User: The target is an MGMT family protein from Desulfuromonadales.

Target sequence: MAEKKTGLLFQCIYTLVKQIPPGYVCSYGCLAQKVGCTARTVGFALSALPARNDVPWQRIVNSRGMISPRADGGRHQLQRDLLEIEGVCFDGTNRIDLIAHGWNFP

Starting nanobody, numbered sequentially along the chain: QVQLVESGGGLVQAGGSLRLSCAASGISVSKNSMAWYRQDPGKQRALVARIFKDGRIRYDDSVKGRFTISRDNAKNTVHLQMNSLKPEDTAVYYCNAVEAKGRASYWGQGTQVTVSS

A model of the two together, with the target as the first chain:
């Protein structure tokens, strides 16, 4: 039961993330509020994605417009690369301008 | 199956030059973002240079004017020309490919560059 509910919740998260267009980002908290879960749960769902996937997880950033640090820096570097490929700009303090790039779900 | 194989590393005196090569198979260097990273012992890998699919290039500030990234689409190879080498450039250098569609990153095994004073 718990595993089945978790799987449905993760799929809901992935579906909503897929609605974010290239060049835009959303915070963990804003996505969590839209889904009806916690920001931590959003983080777990994104970290559970396989290495090759079709969910644009790179478009989820923290509320400061920053990529969340990770222990080894591996996935956070890929996230930055993917966002730069989409045309997202980072300022001198490694922040994304959420006014310019923030996504508001309808 | 994606494979990246680095070559061209070695020992060189300060002020010298090296040319690193990355031969790619299973992925097109012209259709993906290609990069060189370096890794110092006990540290995370750091970007040295990146060439984007559209031809834009980004360098770390510490190598601007000394290093040049390029790609040879016919040979499916990426290069890093390293001039005016300093002892601080000593590291393992890795080739990296980012496939945006699959949100996937691929790495070579690395090649050692050692710059002696």
């Amino acid at each position: 039961m718990a595993e089945k509910k978790t799987g449905l919740l993760f799929q809901c998260i992935y579906t909503l993330v897929k609605q974010i267009p290239p060049g835009y980002v959303c915070s963990y908290g804003c996505l969590a509020q839209k889904v009806g879960c916690t920001a931590r749960t959003v983080g777990f769902a994104l970290s559970a994605l396989p290495a090759r996937n079709d969910v644009p997880w790179q478009r989820i950033v923290n509320s400061r417009g920053m990529i969340s640090p990770r222990a080894d820096g591996g996935r956070h570097q890929l996230q930055r690369d993917l966002l730069e490929i989409e045309g997202v700009c980072f300022d001198g303090t490694n922040r994304i301008d959420l006014i310019a790039h923030g996504w508001n779900f309808p | 199956q994606v494979q990246l194989v680095e070559s061209g590393g070695g020992l060189v005196q300060a002020g010298g030059s090296l040319r690193l090569s990355c031969a790619a198979s299973g992925i097109s260097v012209s259709k993906n973002s290609m990069a060189w990273y370096r890794q110092d012992p006990g540290k995370q890998r750091a970007l040295v240079a990146r060439i984007f699919k559209d031809g834009r290039i980004r360098y770390d500030d510490s190598v601007k004017g000394r290093f040049t990234i390029s790609r040879d689409n016919a040979k499916n190879t990426v290069h890093l020309q390293m001039n005016s080498l300093k002892p601080e450039d000593t590291a393992v250098y890795y080739c990296n490919a980012v496939e945006a569609k699959g949100r996937a990153s691929y790495w070579g095994q690395g090649t050692q560059v050692t710059v002696s004073s």

Expert: All structures and binding outcomes here are computed predictions rather than measurements.

User: In CDR3, the binder's Gly102 only grazes the target's Ala51, Arg52 and Asn53. Can G102Y be regarded as beneficial for engaging the target?

Expert: Yes, it is predicted to be beneficial, and it becomes the running best. Tyr102 lies against the target's Arg52 and forms a backbone-to-backbone hydrogen bond with Asn53, although the binder's Arg103 loses its hydrogen bond to the backbone of target Val55. Replacing flexible glycine probably adds contact surface and steadies the loop.

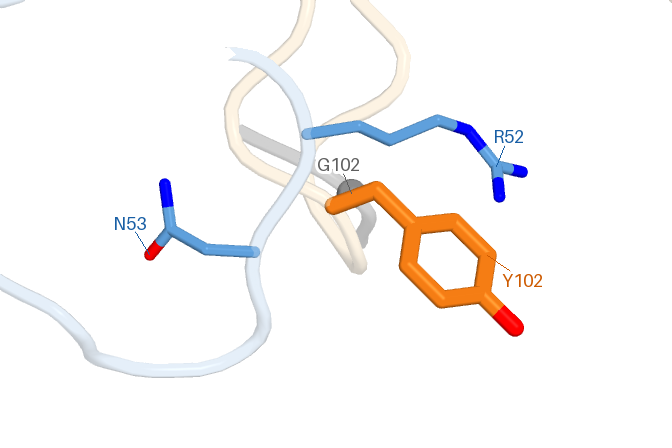
G102Y beside target Arg52 and Asn53, with the old side chain gray, the new one orange and target residues blue. Throughout, dashed lines are the polar contacts of just the one model drawn; the text follows the consensus of the predictions, so the two can differ.

User: The binder's Lys101 just brushes target Asn53 and Asp54. With K101S, how would it fare against the running best?

Expert: Likely on par, so Lys101 stays. Serine is just as peripheral in the model, suggesting that the lysine's charge contributes little.

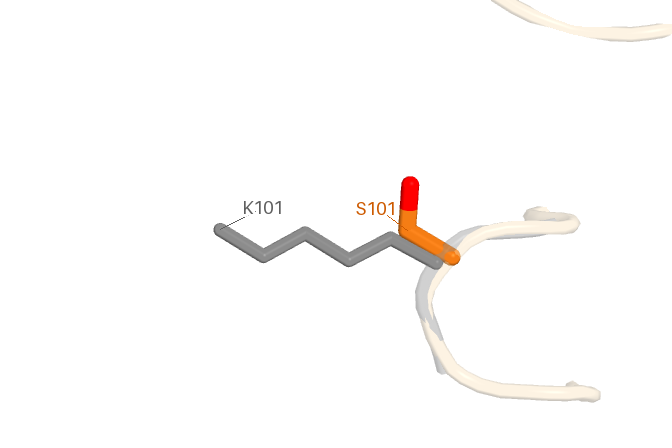
K101S, with no target residue near enough to draw.

User: Tyr102 now contacts the target's Arg52 and Asn53. If Y102V were the only difference, would binding remain the same?

Expert: Yes, it is predicted to stay about the same, and tyrosine is kept. Valine still meets Arg52 but lacks the backbone bond to Asn53, so neither that bond nor a ring seems essential.

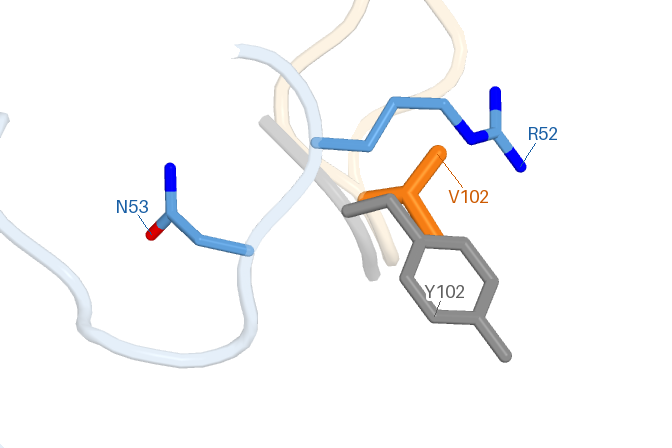
Y102V beside target Arg52 and Asn53.

User: In CDR2, the binder's Phe52 rests against target Ile85. How does F52Y affect the favourability of binding?

Expert: It is essentially unaffected in the prediction, so Phe52 remains. Tyrosine covers the same helical Ile85, and its hydroxyl finds no new partner.

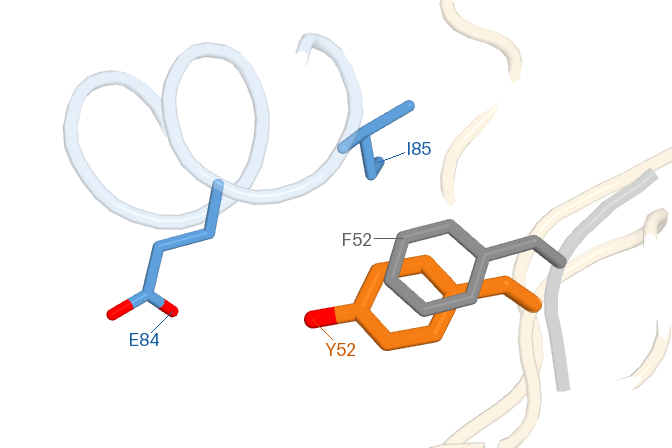
F52Y beside target Glu84 and Ile85.

User: Back to Tyr102, which lies along target Arg52 and bonds to Asn53. Would the Y102H variant bind less well than the running best?

Expert: No, it is expected to bind about as well, and is not adopted. Histidine keeps both contacts and adds a hydrogen bond to Arg52. At an exposed loop, that bond may merely replace one to water.

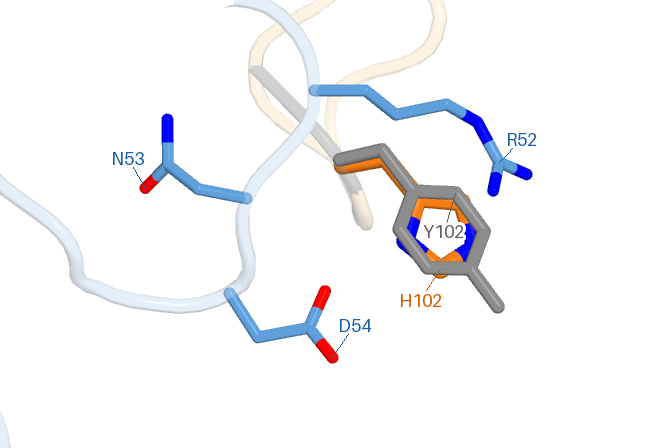
Y102H beside target Arg52, Asn53 and Asp54.

User: Ser33 in CDR1 touches target Ile85, while Tyr102 touches target Arg52 and Asn53. Does S33N/Y102N gain or lose affinity?

Expert: Neither; predicted affinity is about unchanged, and the running best stands. Both asparagines preserve the old contacts, and the binder's Arg50 gains a salt bridge to target Glu84. Position 102 again looks tolerant, though the two mutations could mask each other.

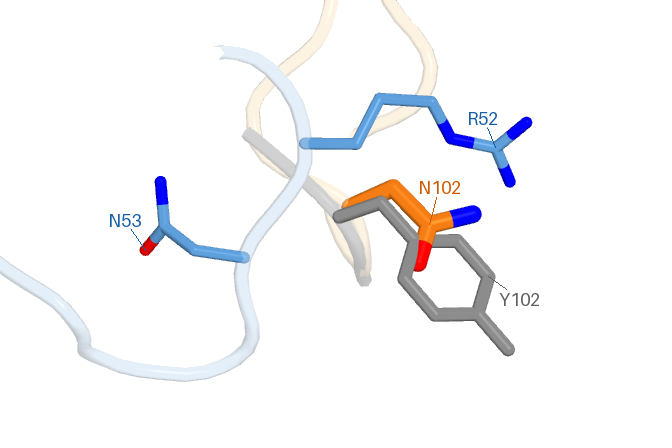
The Y102N mutation of this pair, beside target Arg52 and Asn53.

User: Can S33D, at that same serine against target Ile85, be regarded as beneficial?

Expert: Yes, the prediction favors it, and Asp33 joins Tyr102 in the running best. Aspartate still touches Ile85, while the binder's Arg50 loses close packing with target Asp81 but keeps their salt bridge. These contacts don't explain the gain.

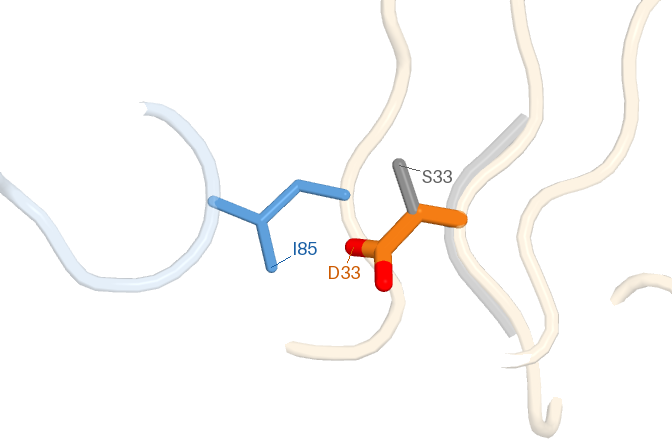
S33D beside target Ile85.

User: That salt bridge links Arg50, in CDR2, to target Asp81. How would a binder carrying R50K fare?

Expert: Likely worse than the running best, so Arg50 stays. Lysine bridges to both Asp81 and Glu84, and the binder's Ala100 gains contact with target Ile85, so the contacts give no clear reason. Arginine's broad, flat guanidinium group may suit this acidic helix better than lysine's compact amine.

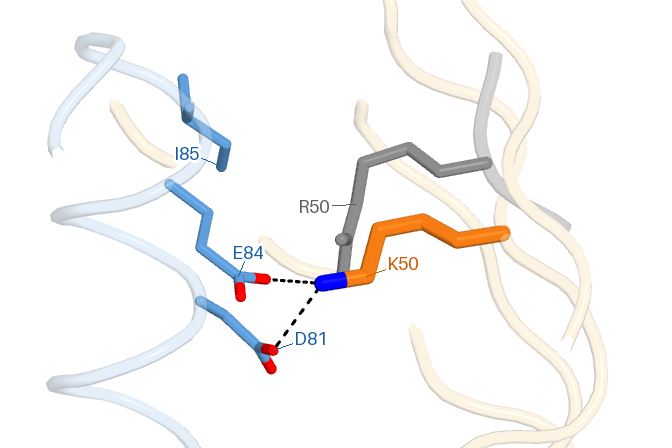
R50K beside target Asp81, Glu84 and Ile85.

User: The binder's Arg58 forms a salt bridge with target Glu84. If R58K were the only difference, would binding remain the same?

Expert: Yes, about the same in the prediction, and arginine is retained. Lysine makes the same bridge, so either positive side chain seems adequate here.

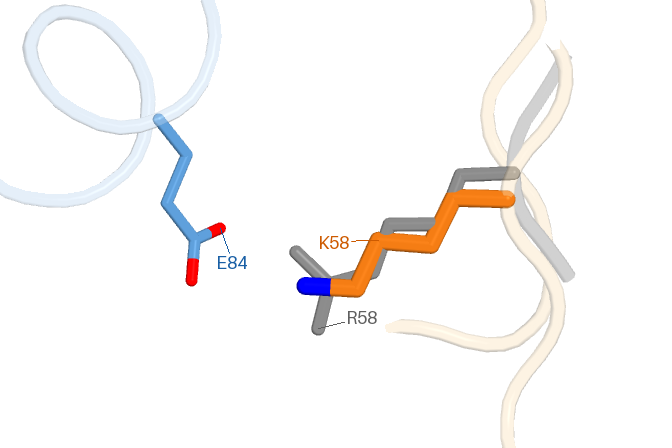
R58K beside target Glu84.

User: Glu99 in CDR3 forms a salt bridge with target Arg52. How does E99W affect the favourability of binding?

Expert: Predicted favourability goes down, and Glu99 is kept. Tryptophan finds no stable contact. The binder's Tyr102 also loses its backbone bond to target Asn53, and its Ser105 leaves target Leu78. In CDR2, Arg50 regains packing with target Asp81, while Arg58 sits near the like-charged target Arg80. Losing the charge pair probably loosens CDR3.

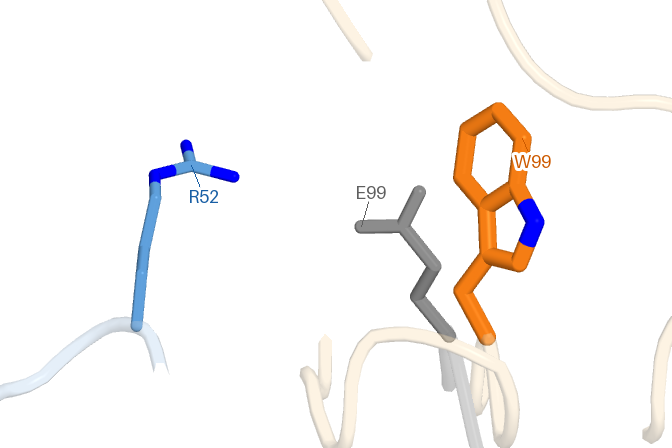
E99W beside target Arg52.

User: The binder's Arg103 lies across target Val55, Pro56, Trp57 and Leu82 and hydrogen-bonds to Gln58, but is near the positive Arg59. Would R103I bind less well?

Expert: Yes, far less well by prediction, so Arg103 stays. Isoleucine touches the target from Asp54 through Trp57 but loses Leu82 and the Gln58 bond. The binder's Val98 picks up Leu82, yet its Arg58 loses target Glu84 and its Ser105 loses target Leu78. Arginine's reach and polar tip apparently outweigh any repulsion from Arg59.

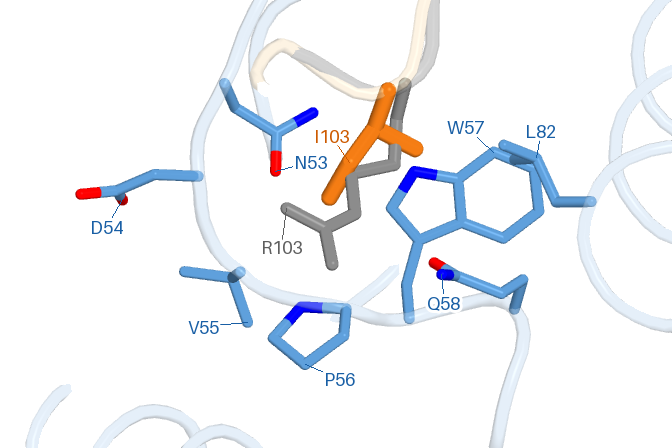
R103I beside target Asn53 through Gln58 and Leu82.

User: Tyr106, at the end of CDR3, only skims target Arg52. Does Y106M gain or lose affinity?

Expert: It loses predicted affinity and is set aside. Methionine has no lasting target contact, though the binder's Arg50 regains packing with target Asp81. So faint an original contact hardly explains the loss; the tyrosine may support the shape of CDR3.

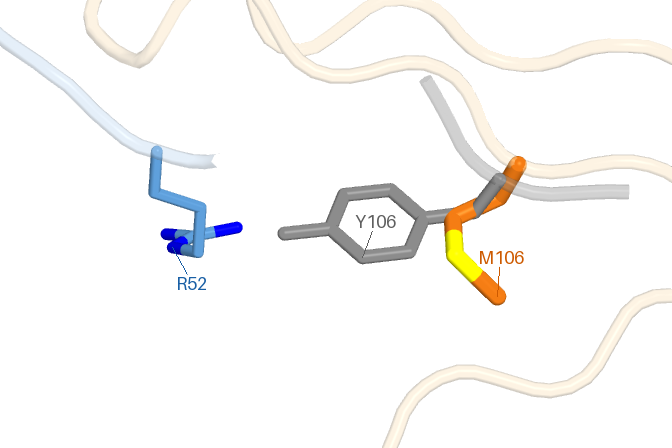
Y106M beside target Arg52.

User: The binder's Phe52 rests on target Ile85, and its Ala104 grazes target Arg52 and Leu78. Can F52N/A104Y be regarded as beneficial?

Expert: Yes, the pair is predicted to help, and both mutations enter the running best. Tyr104 settles against target Ala51 and Arg52, while Asn52 scarcely reaches Ile85 and the binder's Ser105 leaves target Leu78. The new ring may add useful surface against the target loop, but neither mutation appears alone, so the credit cannot be divided.

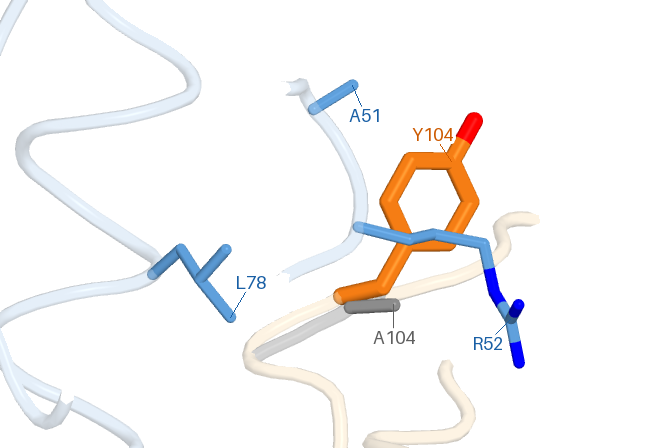
The A104Y mutation of this pair, beside target Ala51, Arg52 and Leu78.

User: Lys101 still only brushes target Asn53 and Asp54. How would a binder carrying K101R fare?

Expert: Likely on par with the running best, which keeps Lys101. Arginine hardly engages those residues either, so this position seems to lie outside the working interface.

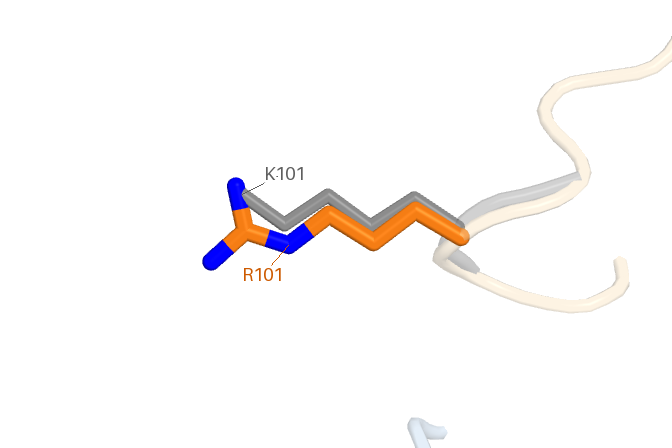
K101R, with no target residue near enough to draw.

User: The binder's Asp33 touches target Ile85, and its Arg103 spans target Val55 through Gln58 and Leu82. If D33E/R103F were the only difference, would binding remain the same?

Expert: No, predicted binding falls sharply, and neither mutation is kept. Glu33 still touches Ile85. Phe103 contacts the target from Asp54 through Gln58, plus Leu82, but cannot make the Gln58 hydrogen bond. Given R103I, losing arginine is the likelier cause, although Glu33 may contribute.

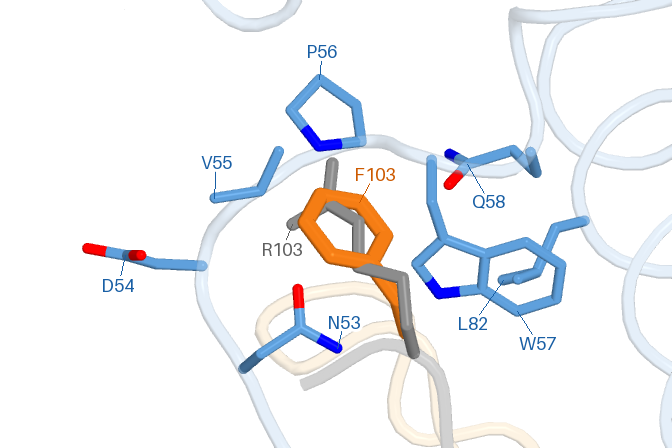
The R103F mutation of this pair, beside target Asn53 through Gln58 and Leu82.

User: Ala100 in CDR3 makes only glancing contact with target Leu82. How does A100V affect the favourability of binding?

Expert: It is about unaffected in the prediction, so Ala100 remains. Valine nestles against target Leu82 and Ile85, a reasonable hydrophobic match, but the added contact evidently brings little.

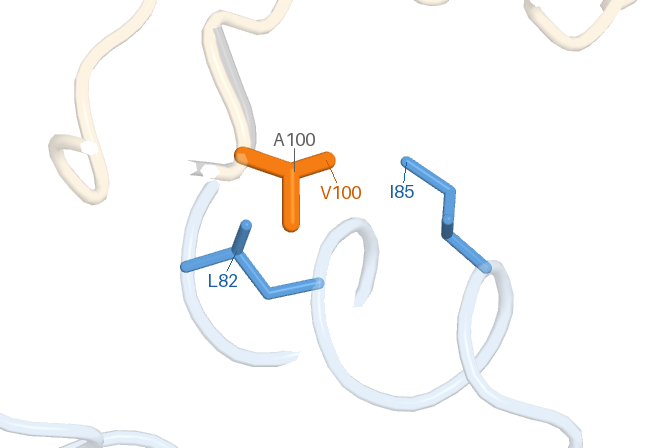
A100V beside target Leu82 and Ile85.

User: The binder's Tyr104 lies against target Ala51 and Arg52. Would Y104P bind less well than the running best?

Expert: Yes, it is expected to bind far less well, and Tyr104 stays. Proline makes no stable contact, and the nanobody adopts a different pose. Besides removing the aromatic ring, proline restricts the backbone, which may distort CDR3 right beside Arg103.

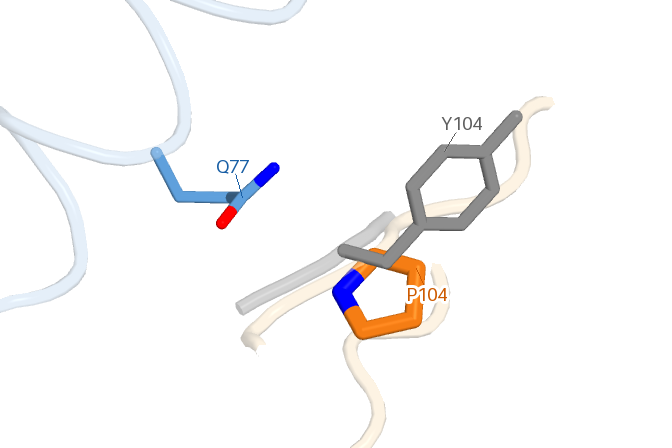
Y104P near target Gln77, with the old binder laid onto the new pose.

User: The binder's Arg58 bridges to target Glu84 near the like-charged Arg80, and its Tyr104 covers target Ala51 and Arg52. Does R58Y/Y104W gain or lose affinity?

Expert: It is predicted to lose a great deal and is not adopted. The model cannot place this variant reliably, so its contacts are unknown. Tyrosine cannot form the salt bridge, and tryptophan may be too bulky, but either or both could be responsible.

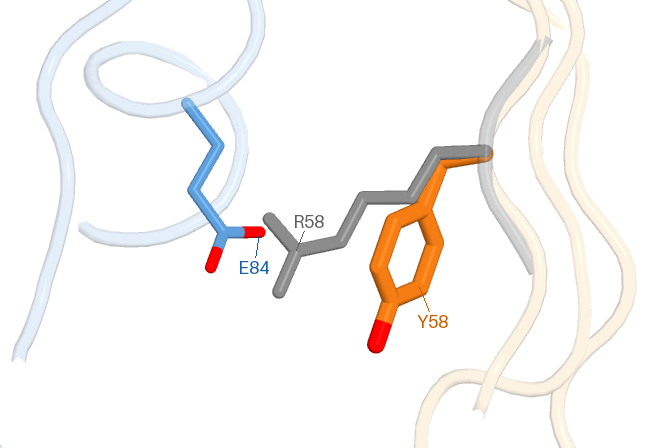
The R58Y mutation near target Glu84, with the variant laid onto the earlier design's pose.

User: Which candidate is best overall?

Expert: The one carrying S33D/F52N/G102Y/A104Y. It is predicted to bind far better than the starting nanobody, with a confidently modelled interface.

Its sequence: QVQLVESGGGLVQAGGSLRLSCAASGISVSKNDMAWYRQDPGKQRALVARINKDGRIRYDDSVKGRFTISRDNAKNTVHLQMNSLKPEDTAVYYCNAVEAKYRYSYWGQGTQVTVSS

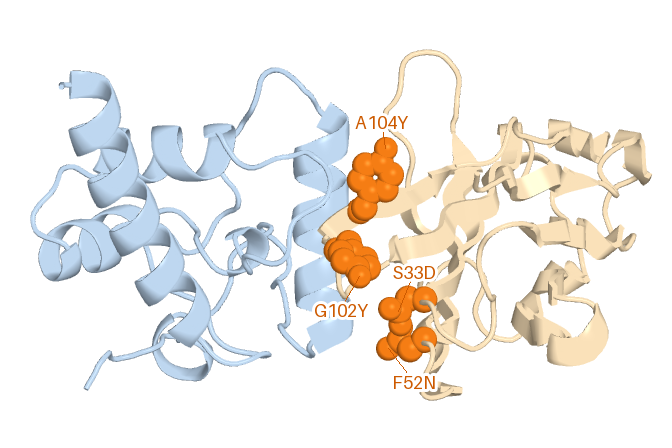
The final complex, with the target pale blue, the binder pale orange and side chains that differ from the start as orange spheres.

User: What does this target want from a binder?

Expert: The predictions favor gripping two neighbouring patches. On the target helix bearing Asp81 and Glu84, they favor positive binder side chains: arginine at 50, and arginine or lysine at 58. The binder's Tyr37 hydrogen-bonds to target Gln77 and Asp81, and its Val98 covers target Ile85, though neither was varied. Aspartate is favored over serine at binder position 33, for unclear reasons.

Around the target loop from Ala51 to Pro56, the predictions favor the binder's Glu99 pairing with target Arg52, and its Arg103 reaching across to target Gln58 and Leu82. Binder position 102 does better with a side chain than with glycine, and tyrosine, valine and histidine serve similarly. Tyrosine suits 104, with the caveat that it arrived alongside Asn52, and Tyr106 is worth keeping. Binder positions 100 and 101 tolerate the mutations tried.

The predictions argue against hydrophobic replacements for the binder's Glu99 or Arg103, lysine at 50, methionine at 106, proline at 104 and the R58Y/Y104W pair. An extra modelled contact alone is no assurance of stronger predicted binding.